User: The target is the plasmid stabilization protein from Leptospiraceae.

Target sequence: MKSSELHTEAEEDVIQTVEFYENCRSGLGELFFTCYVRARSLIEQFPDGAPRYSYNPNIRRISIEDFLYSIYYSSLEDKIFILAVIHDSRRPGFWLERLKPL

Starting antibody Fv, numbered sequentially along each chain: VH: QITLKESGPTLVKPTQTLTLTCTVSGFSLSSYGVHWIRQPPGKALEWLGVIYRSGSTNYNAAFMSRLTITKDNSKNQVVLTMNNMDPVDTATYYCARQYLLRIAFDYWGQGTLVTVSS VL: DIQMTQSPSSLSASVGDRVTITCKASQDIYKALAWYQQKPGKAPKLLIYDASKRFTGVPDRFSGSGYGTDFTFTISSLQPEDIATYFCQQALQSPYTFGQGTKLEIK

The predicted pose of the binder on its target:
Amino acid sequence: MKSSELHTEAEEDVIQTVEFYENCRSGLGELFFTCYVRARSLIEQFPDGAPRYSYNPNIRRISIEDFLYSIYYSSLEDKIFILAVIHDSRRPGFWLERLKPL
Amino acid sequence: QITLKESGPTLVKPTQTLTLTCTVSGFSLSSYGVHWIRQPPGKALEWLGVIYRSGSTNYNAAFMSRLTITKDNSKNQVVLTMNNMDPVDTATYYCARQYLLRIAFDYWGQGTLVTVSS
Amino acid sequence: DIQMTQSPSSLSASVGDRVTITCKASQDIYKALAWYQQKPGKAPKLLIYDASKRFTGVPDRFSGSGYGTDFTFTISSLQPEDIATYFCQQALQSPYTFGQGTKLEIK
């Protein structure tokens, strides 16, 4: 089981999504968060289990159950790096610039 | 440095309304959620509710009929209002900052003991 | 509501001892668990989040482990300043619930 870390902008992706759904209905943001936690746990248990992203084969994508969101991540030597948590309708790959050196 | 400080009355009579103010420093209420948590003497901590950075609230169902949390970002203040106080509500009341997207509380106020008695 | 059951309720140990406290959740909380230290008359202090990650500035003698429902908090070599009550908290869903605590005393 590998530990995972989030890019700063990926943390913001999750926070904004939780707050968006919580503003729609009390408890809906918590449900999204629970599904996100479950998906993140699957990534940590099975880092190579998710399909590779067609726009960059070093990146993998897993769907968040019950929501139209996906987690995009890289499985590194000693950790998992979560790059984005994005609604499936967003333009593919707009977040790839997050890979550039910081 | 990050600080939170609870202020308000320390003695309240039964049926009265409690109002506590949490004054924060070293971070913005537009960037972090703030939670209210209480500890009755000798008992476990009880989560009361949260006001998120967006202004949305979520309350413990056990208290939601008499609990309101509000804030003023420009004054760095979060306010807890709890109606119809009862002696069983005697506790130390804390405000605490949410650690980013995790529901863990990285900075806490010193707490204020509120005693509810005649 | 997710109940958090902590054991033991109290323990007494000597300086240098390895101390272990356990916490059990009534349902799967994955890694959504935090550990706190509360010294007498003081506010709680966050030690561990995500079951095993140390918060900034926390000494490395404090550690956590676990996944799902069973979690362990360890002090590898007890120090005199570690006299406190320790408790877990589930971070998965509201109401966010706490263990009853373990009062740690030094012989």
């Amino acid at each position: 089981m590998k530990s995972s870390e989030l890019h700063t902008e990926a943390e913001e992706d999750v926070i904004q999504t939780v707050e968006f759904y919580e503003n729609c209905r009390s408890g809906l943001g918590e449900l999204f968060f629970t599904c996100y936690v479950r998906a993140r746990s699957l990534i940590e248990q099975f880092p190579d289990g998710a399909p590779r992203y067609s726009y960059n084969p070093n990146i993998r994508r897993i769907s968040i159950e019950d929501f139209l969101y996906s987690i995009y991540y890289s499985s590194l030597e000693d950790k998992i790096f979560i790059l984005a948590v994005i609604h499936d309708s967003r333009r593919p790959g707009f977040w790839l610039e997050r890979l550039k050196p910081l | 440095q990050i600080t939170l400080k609870e202020s308000g009355p320390t003695l309240v009579k039964p049926t009265q309304t409690l109002t506590l103010t949490c004054t924060v420093s070293g971070f913005s209420l537009s960037s972090y959620g703030v939670h209210w948590i209480r500890q009755p003497p000798g008992k476990a901590l009880e989560w009361l509710g949260v006001i998120y950075r967006s202004g949305s609230t979520n309350y413990n169902a056990a208290f939601m009929s008499r609990l309101t949390i509000t804030k003023d970002n420009s004054k760095n203040q979060v306010v807890l209002t709890m109606n119809n106080m009862d002696p069983v509500d005697t506790a130390t009341y804390y405000c605490a900052r949410q650690y980013l997207l995790r529901i863990a509380f990285d900075y806490w106020g010193q707490g204020t003991l509120v005693t509810v008695s005649s | 509501d997710i109940q958090m059951t902590q054991s033991p309720s109290s323990l007494s140990a000597s300086v240098g001892d390895r101390v272990t406290i356990t916490c059990k959740a009534s349902q799967d909380i994955y890694k959504a668990l935090a550990w706190y230290q509360q010294k007498p008359g003081k506010a709680p202090k966050l030690l561990i989040y995500d079951a095993s990650k140390r918060f900034t500035g926390v000494p490395d003698r404090f550690s956590g482990s676990g996944y799902g429902t069973d979690f362990t908090f360890t002090i590898s070599s007890l120090q005199p300043e570690d006299i406190a009550t320790y408790f877990c908290q589930q971070a998965l869903q509201s109401p966010y619930t706490f263990g009853q605590g373990t009062k740690l005393e030094i012989k």

All structures and outcomes here are model predictions, with no experimental test behind them.

Heavy-chain Ser56, in CDR-H2, hydrogen-bonds to target Asn23. Does S56Y weaken or strengthen binding?

Expert: It weakens predicted binding. The tyrosine cannot be placed reliably, so the cause is uncertain, though a large ring may not fit where serine makes a short polar contact. The starting antibody remains the working design.

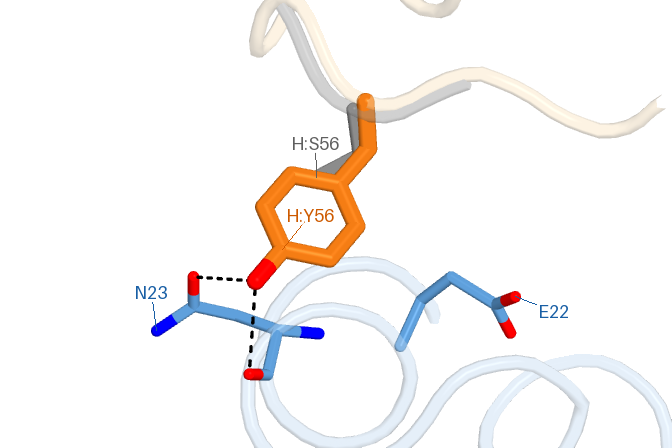
Heavy-chain S56Y beside target Glu22 and Asn23, with the old side chain gray, the new one orange and target residues blue. Dashes in these pictures mark polar contacts in a single prediction; the text follows the consensus of the predictions, so the two can differ.

User: Light-chain Tyr30, in CDR-L1, rests against target Val37 and Arg38. What happens to binding if we go with Y30E?

Expert: Predicted binding gets much weaker, so Tyr30 stays. There is no dependable structure to interpret, but any attraction between glutamate and target Arg38 presumably fails to make up for losing the ring's packing.

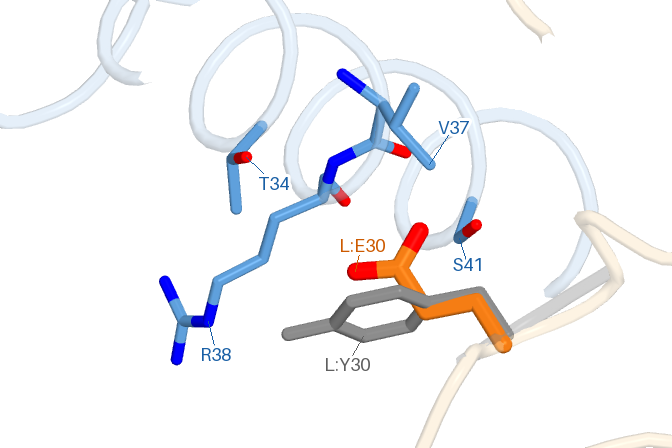
Light-chain Y30E, laid onto the earlier design's pose, with target Thr34, Val37, Arg38 and Ser41.

User: Heavy-chain Arg53, in CDR-H2, forms salt bridges with target Glu12 and Glu19 and lies against Ile15 and Glu19. Is R53Y likely to gain or lose affinity?

Expert: It is predicted to lose a great deal, and Arg53 stays. The variant's geometry is uncertain, but a neutral tyrosine cannot form those salt bridges, which probably accounts for the loss.

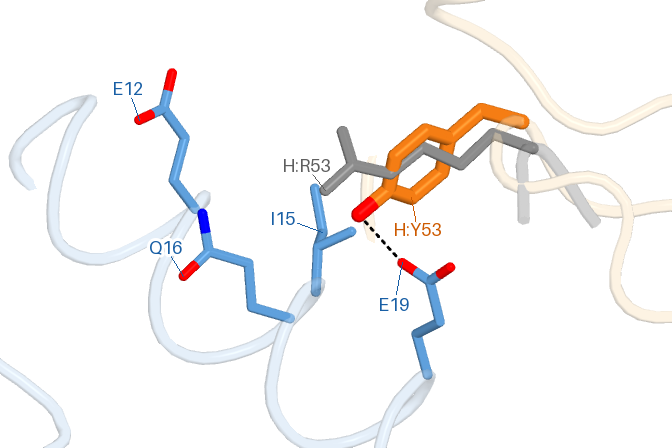
Heavy-chain R53Y with target Glu12, Ile15, Gln16 and Glu19.

User: Heavy-chain Gly33, in CDR-H1, has no consistent contact with the target. Does G33A weaken or strengthen binding?

Expert: It strengthens predicted binding and joins the working design. Alanine makes no lasting contact either, but heavy-chain Tyr52 now meets target Glu19, and heavy-chain Arg53 and Ser54 bond to that glutamate through their backbones. Ser54 gives up its packing there, and light-chain Tyr96 loses a hydrogen bond to target Glu30. The benefit looks indirect: replacing a flexible glycine may steady the neighboring CDR-H2 loop.

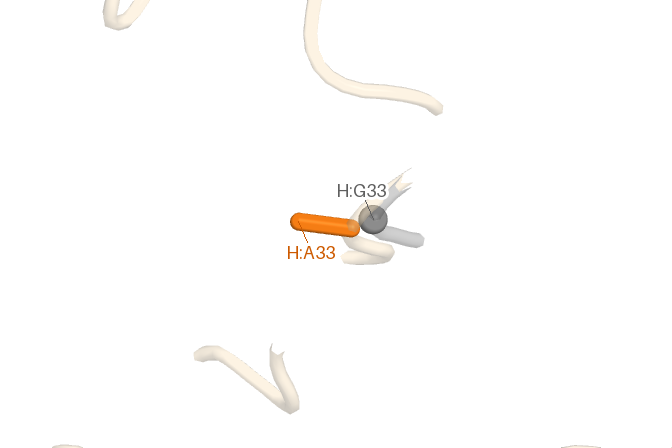
Heavy-chain G33A, with no target residue near enough to be drawn.

User: Light-chain Gln93, in CDR-L3, only grazes target Glu30 and Thr34. What happens with Q93S?

Expert: Nothing really; predicted binding is roughly unchanged. Serine just brushes target Glu30, and light-chain Tyr67 adds a hydrogen bond to target Ser41. Position 93 seems too peripheral to matter much, and the glutamine stays.

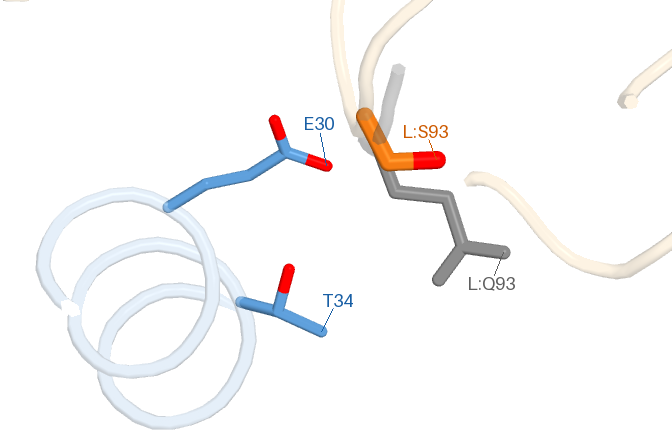
Light-chain Q93S with target Glu30 and Thr34.

User: Light-chain Tyr30 now lies against target Val37, Arg38 and Ser41 and hydrogen-bonds to Arg38. Assess whether Y30W is likely to gain or lose affinity.

Expert: It is expected to lose affinity and is set aside. Tryptophan keeps target Val37 and Ser41 but leaves Arg38 for Arg40 and a hydrogen bond to Glu44. Light-chain Lys31 ends up near the like-charged target Arg40, light-chain Lys53 loses its bond to the target Ser4 backbone, and light-chain Tyr67 changes partners. Given Y30E too, the site seems to suit a ring of tyrosine's size.

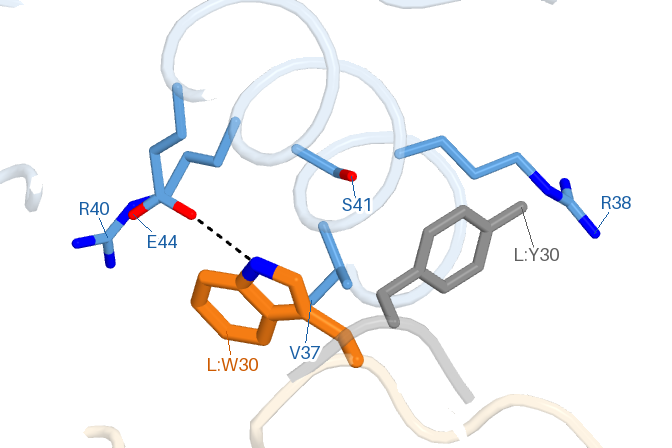
Light-chain Y30W with target Val37, Arg38, Arg40, Ser41 and Glu44.

User: Light-chain Ala32, in CDR-L1, makes no stable target contact. Does A32E weaken or strengthen binding?

Expert: It strengthens binding in the model and is carried forward with heavy-chain G33A. Glutamate reaches target Val37 and forms a salt bridge with Arg40. Heavy-chain Arg102 no longer sits near that arginine, although light-chain Lys31 moves against it. Giving target Arg40 an acidic partner among these positive charges probably outweighs the hydrogen bonds lost to target Glu30 and Arg38.

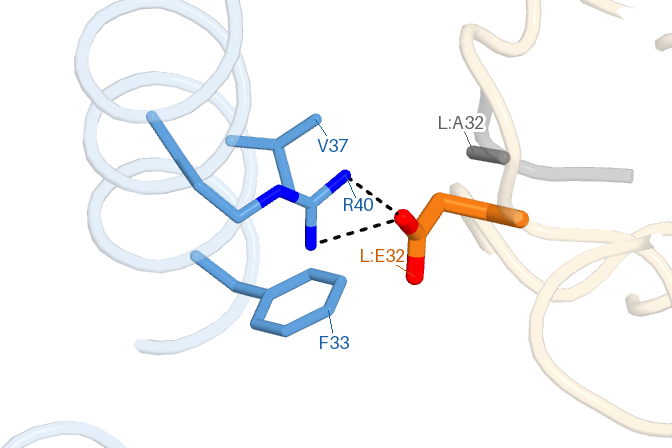
Light-chain A32E with target Phe33, Val37 and Arg40.

User: Heavy-chain Leu101, in CDR-H3, nestles among target Glu11, Val14, Ile15 and Phe33. What happens if we go with L101V?

Expert: Computed binding stays about the same, so leucine is kept. Valine touches only target Val14 and Ile15, while light-chain Tyr30 regains packing against target Arg38. Covering that hydrophobic pair may be enough for this position.

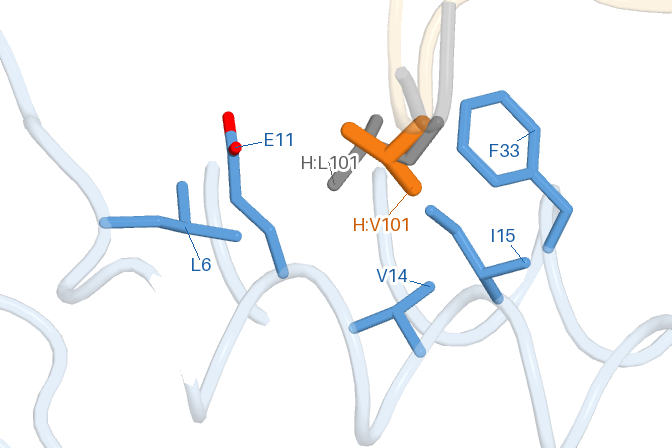
Heavy-chain L101V with target Leu6, Glu11, Val14, Ile15 and Phe33.

User: For the same heavy-chain leucine in that patch, assess whether L101W is likely to gain or lose affinity.

Expert: A loss is predicted, and Leu101 stays. Tryptophan reaches target Leu6 and keeps Glu11, Ile15 and Phe33, but leaves Val14. Heavy-chain Arg102 also loses its salt bridge to target Glu11. Since the smaller valine is tolerated, the indole's bulk probably disturbs that neighboring charge pair.

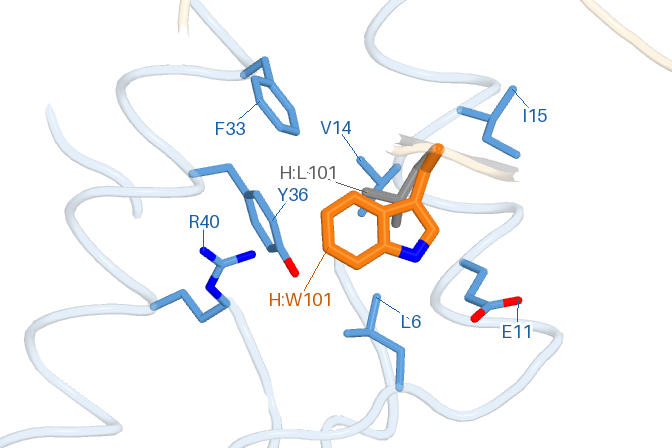
Heavy-chain L101W with target residues including Leu6, Glu11, Val14, Ile15 and Phe33.

User: Light-chain Ser94, in CDR-L3, hydrogen-bonds to target Glu30 through both backbone and side chain. Does S94H weaken or strengthen binding?

Expert: It weakens predicted binding, so serine remains. Histidine keeps both bonds and adds packing against target Glu30, while light-chain Lys31 loses a hydrogen bond to target Ser4. With other contacts gained elsewhere, these changes do not clearly explain the result.

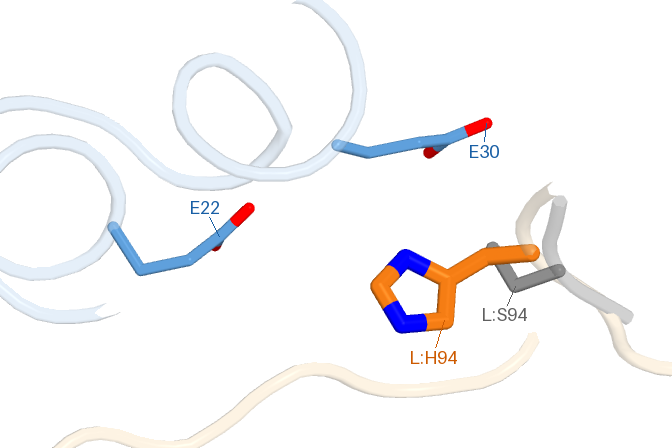
Light-chain S94H with target Glu22 and Glu30.

User: Heavy-chain Arg53 still bridges target Glu12 and Glu19 across Ile15, with its backbone also bonded to Glu19. What happens with R53N?

Expert: Modelled binding gets far weaker, and the design is dropped. Asparagine merely rests against target Glu19. Its CDR-H2 neighbors find new contacts, but these apparently cannot replace arginine's charge and reach.

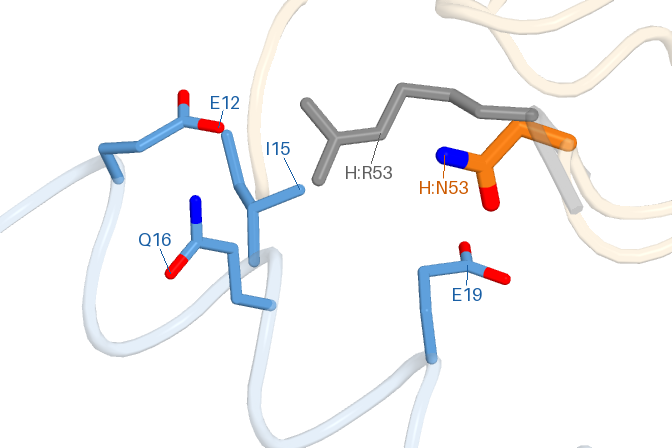
Heavy-chain R53N with target Glu12, Ile15, Gln16 and Glu19.

User: Heavy-chain Ser54, in CDR-H2, hydrogen-bonds to target Asn23 and, through its backbone, to Glu19. Is S54R likely to gain or lose affinity?

Expert: Likely neither; predicted affinity holds, and Ser54 stays. Arginine only skims target Gln16, Glu19 and Phe20, and heavy-chain Ser56 loses its bond to target Asn23. The added charge forms no salt bridge, which may be why it brings no benefit on this acidic surface.

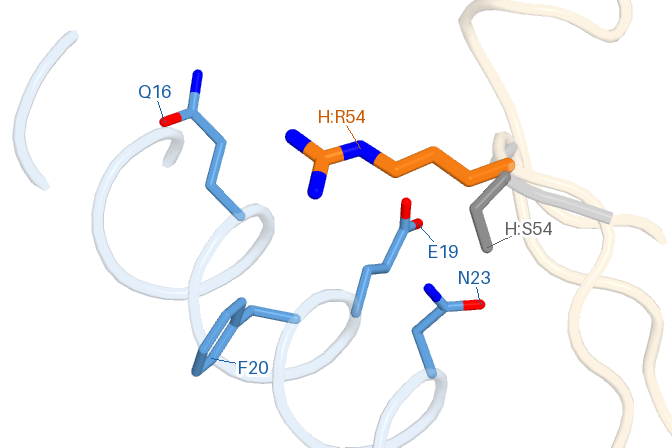
Heavy-chain S54R with target Gln16, Glu19, Phe20 and Asn23.

User: The working design now carries heavy-chain G33A + light-chain A32E, with heavy-chain Arg53 still paired to target Glu12 and Glu19. Does R53Y weaken or strengthen binding in this setting?

Expert: It again weakens predicted binding sharply, so arginine is retained. Tyrosine leans on target Glu19, but the salt bridges, backbone bond and contact with target Ile15 are gone. Both a small and a large neutral residue fare badly, suggesting that the long, positive side chain is what matters.

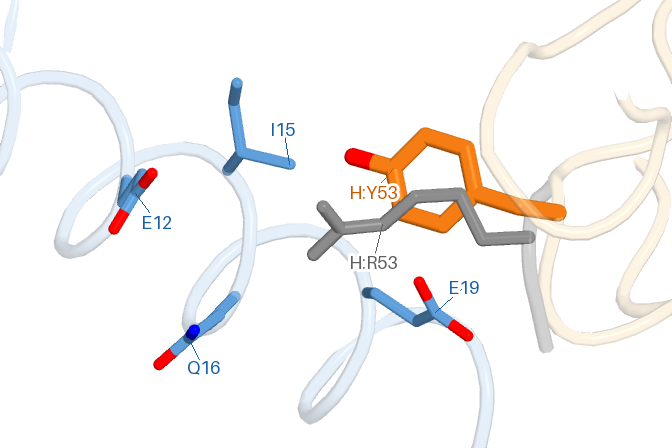
Heavy-chain R53Y beside target Glu12, Ile15, Gln16 and Glu19.

User: Heavy-chain Ile103, in CDR-H3, has no persistent target contact. What happens if we go with I103H?

Expert: Predicted binding improves, and the mutation enters the working design. Histidine settles against target Phe33, while heavy-chain Leu101 trades target Ile15 and Phe33 for Tyr36. Heavy-chain Ser56 and light-chain Tyr30 also gain packing against target Glu22 and Arg38, respectively. Contact between the histidine and phenylalanine rings plausibly contributes, helped by these adjustments.

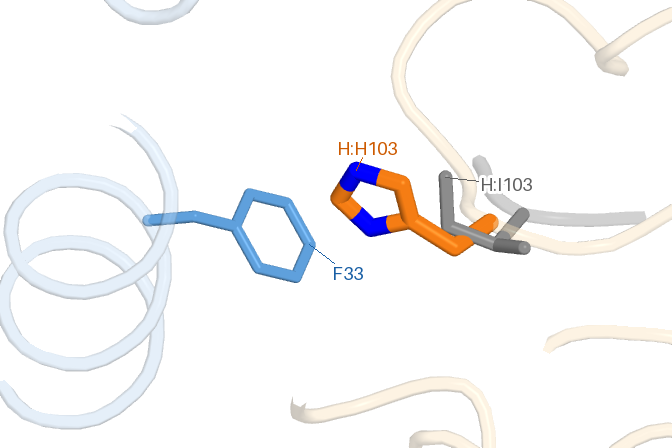
Heavy-chain I103H with target Phe33.

User: Heavy-chain Asn58, in CDR-H2, now hydrogen-bonds to target Ser26. Assess whether N58R is likely to gain or lose affinity.

Expert: Likely neither; affinity is expected to hold, so Asn58 stays. Arginine keeps the bond to target Ser26 and forms salt bridges with Glu22 and Glu30, while heavy-chain Ser56 loses its packing against target Glu22. The cost of desolvating and ordering a flexible arginine may cancel the new attraction.

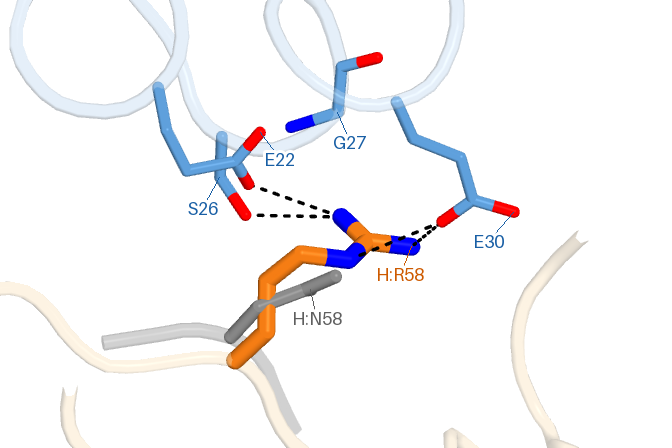
Heavy-chain N58R with target Glu22, Ser26, Gly27 and Glu30.

User: Light-chain Gln93 now has only a glancing contact with target Thr34. Does Q93H weaken or strengthen binding?

Expert: Neither; predicted binding is steady, and the working design is unchanged. Histidine scarcely reaches target Glu30, and heavy-chain Leu101 shifts from target Tyr36 back to Phe33. As with serine, this side chain seems to contribute little.

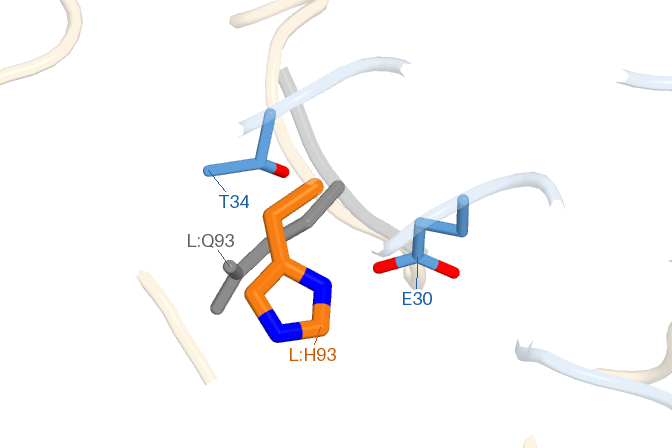
Light-chain Q93H with target Glu30 and Thr34.

User: Which design is best overall?

Expert: The one carrying heavy-chain G33A + I103H and light-chain A32E. It is predicted to bind far better than the starting antibody, and its interface is modelled with confidence.

Final sequence: VH: QITLKESGPTLVKPTQTLTLTCTVSGFSLSSYAVHWIRQPPGKALEWLGVIYRSGSTNYNAAFMSRLTITKDNSKNQVVLTMNNMDPVDTATYYCARQYLLRHAFDYWGQGTLVTVSS VL: DIQMTQSPSSLSASVGDRVTITCKASQDIYKELAWYQQKPGKAPKLLIYDASKRFTGVPDRFSGSGYGTDFTFTISSLQPEDIATYFCQQALQSPYTFGQGTKLEIK

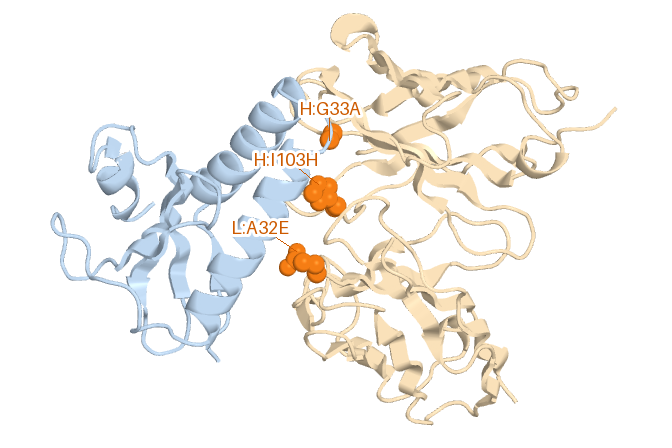
The whole final complex, with the target pale blue, the antibody pale orange and the side chains that differ from the start as orange spheres.

User: What does this target want from a binder?

Expert: The predictions favor matched charges around a snugly covered hydrophobic patch on the target's helices. The clearest preferences are a long, positive arginine at heavy-chain 53, spanning target Glu12 and Glu19, and a tyrosine at light-chain 30, against target Val37, Arg38 and Ser41. An acidic residue at light-chain 32 suits target Arg40, while heavy-chain Arg102 pairs with target Glu11.

For the hydrophobic patch, they favor an aliphatic leucine or valine at heavy-chain 101, by target Val14, and histidine at heavy-chain 103, against target Phe33. Small residues complete the fit: alanine at heavy-chain 33 as indirect support, serine at heavy-chain 56 for target Asn23, and serine at light-chain 94 for target Glu30.

They argue against neutral replacements for heavy-chain Arg53, glutamate or tryptophan at light-chain 30, and bulky rings at heavy-chain 56 and 101 or light-chain 94. Extra arginines at heavy-chain 54 or 58 and changes at light-chain 93 bring no predicted gain, so even a new salt bridge is no guarantee of a better design.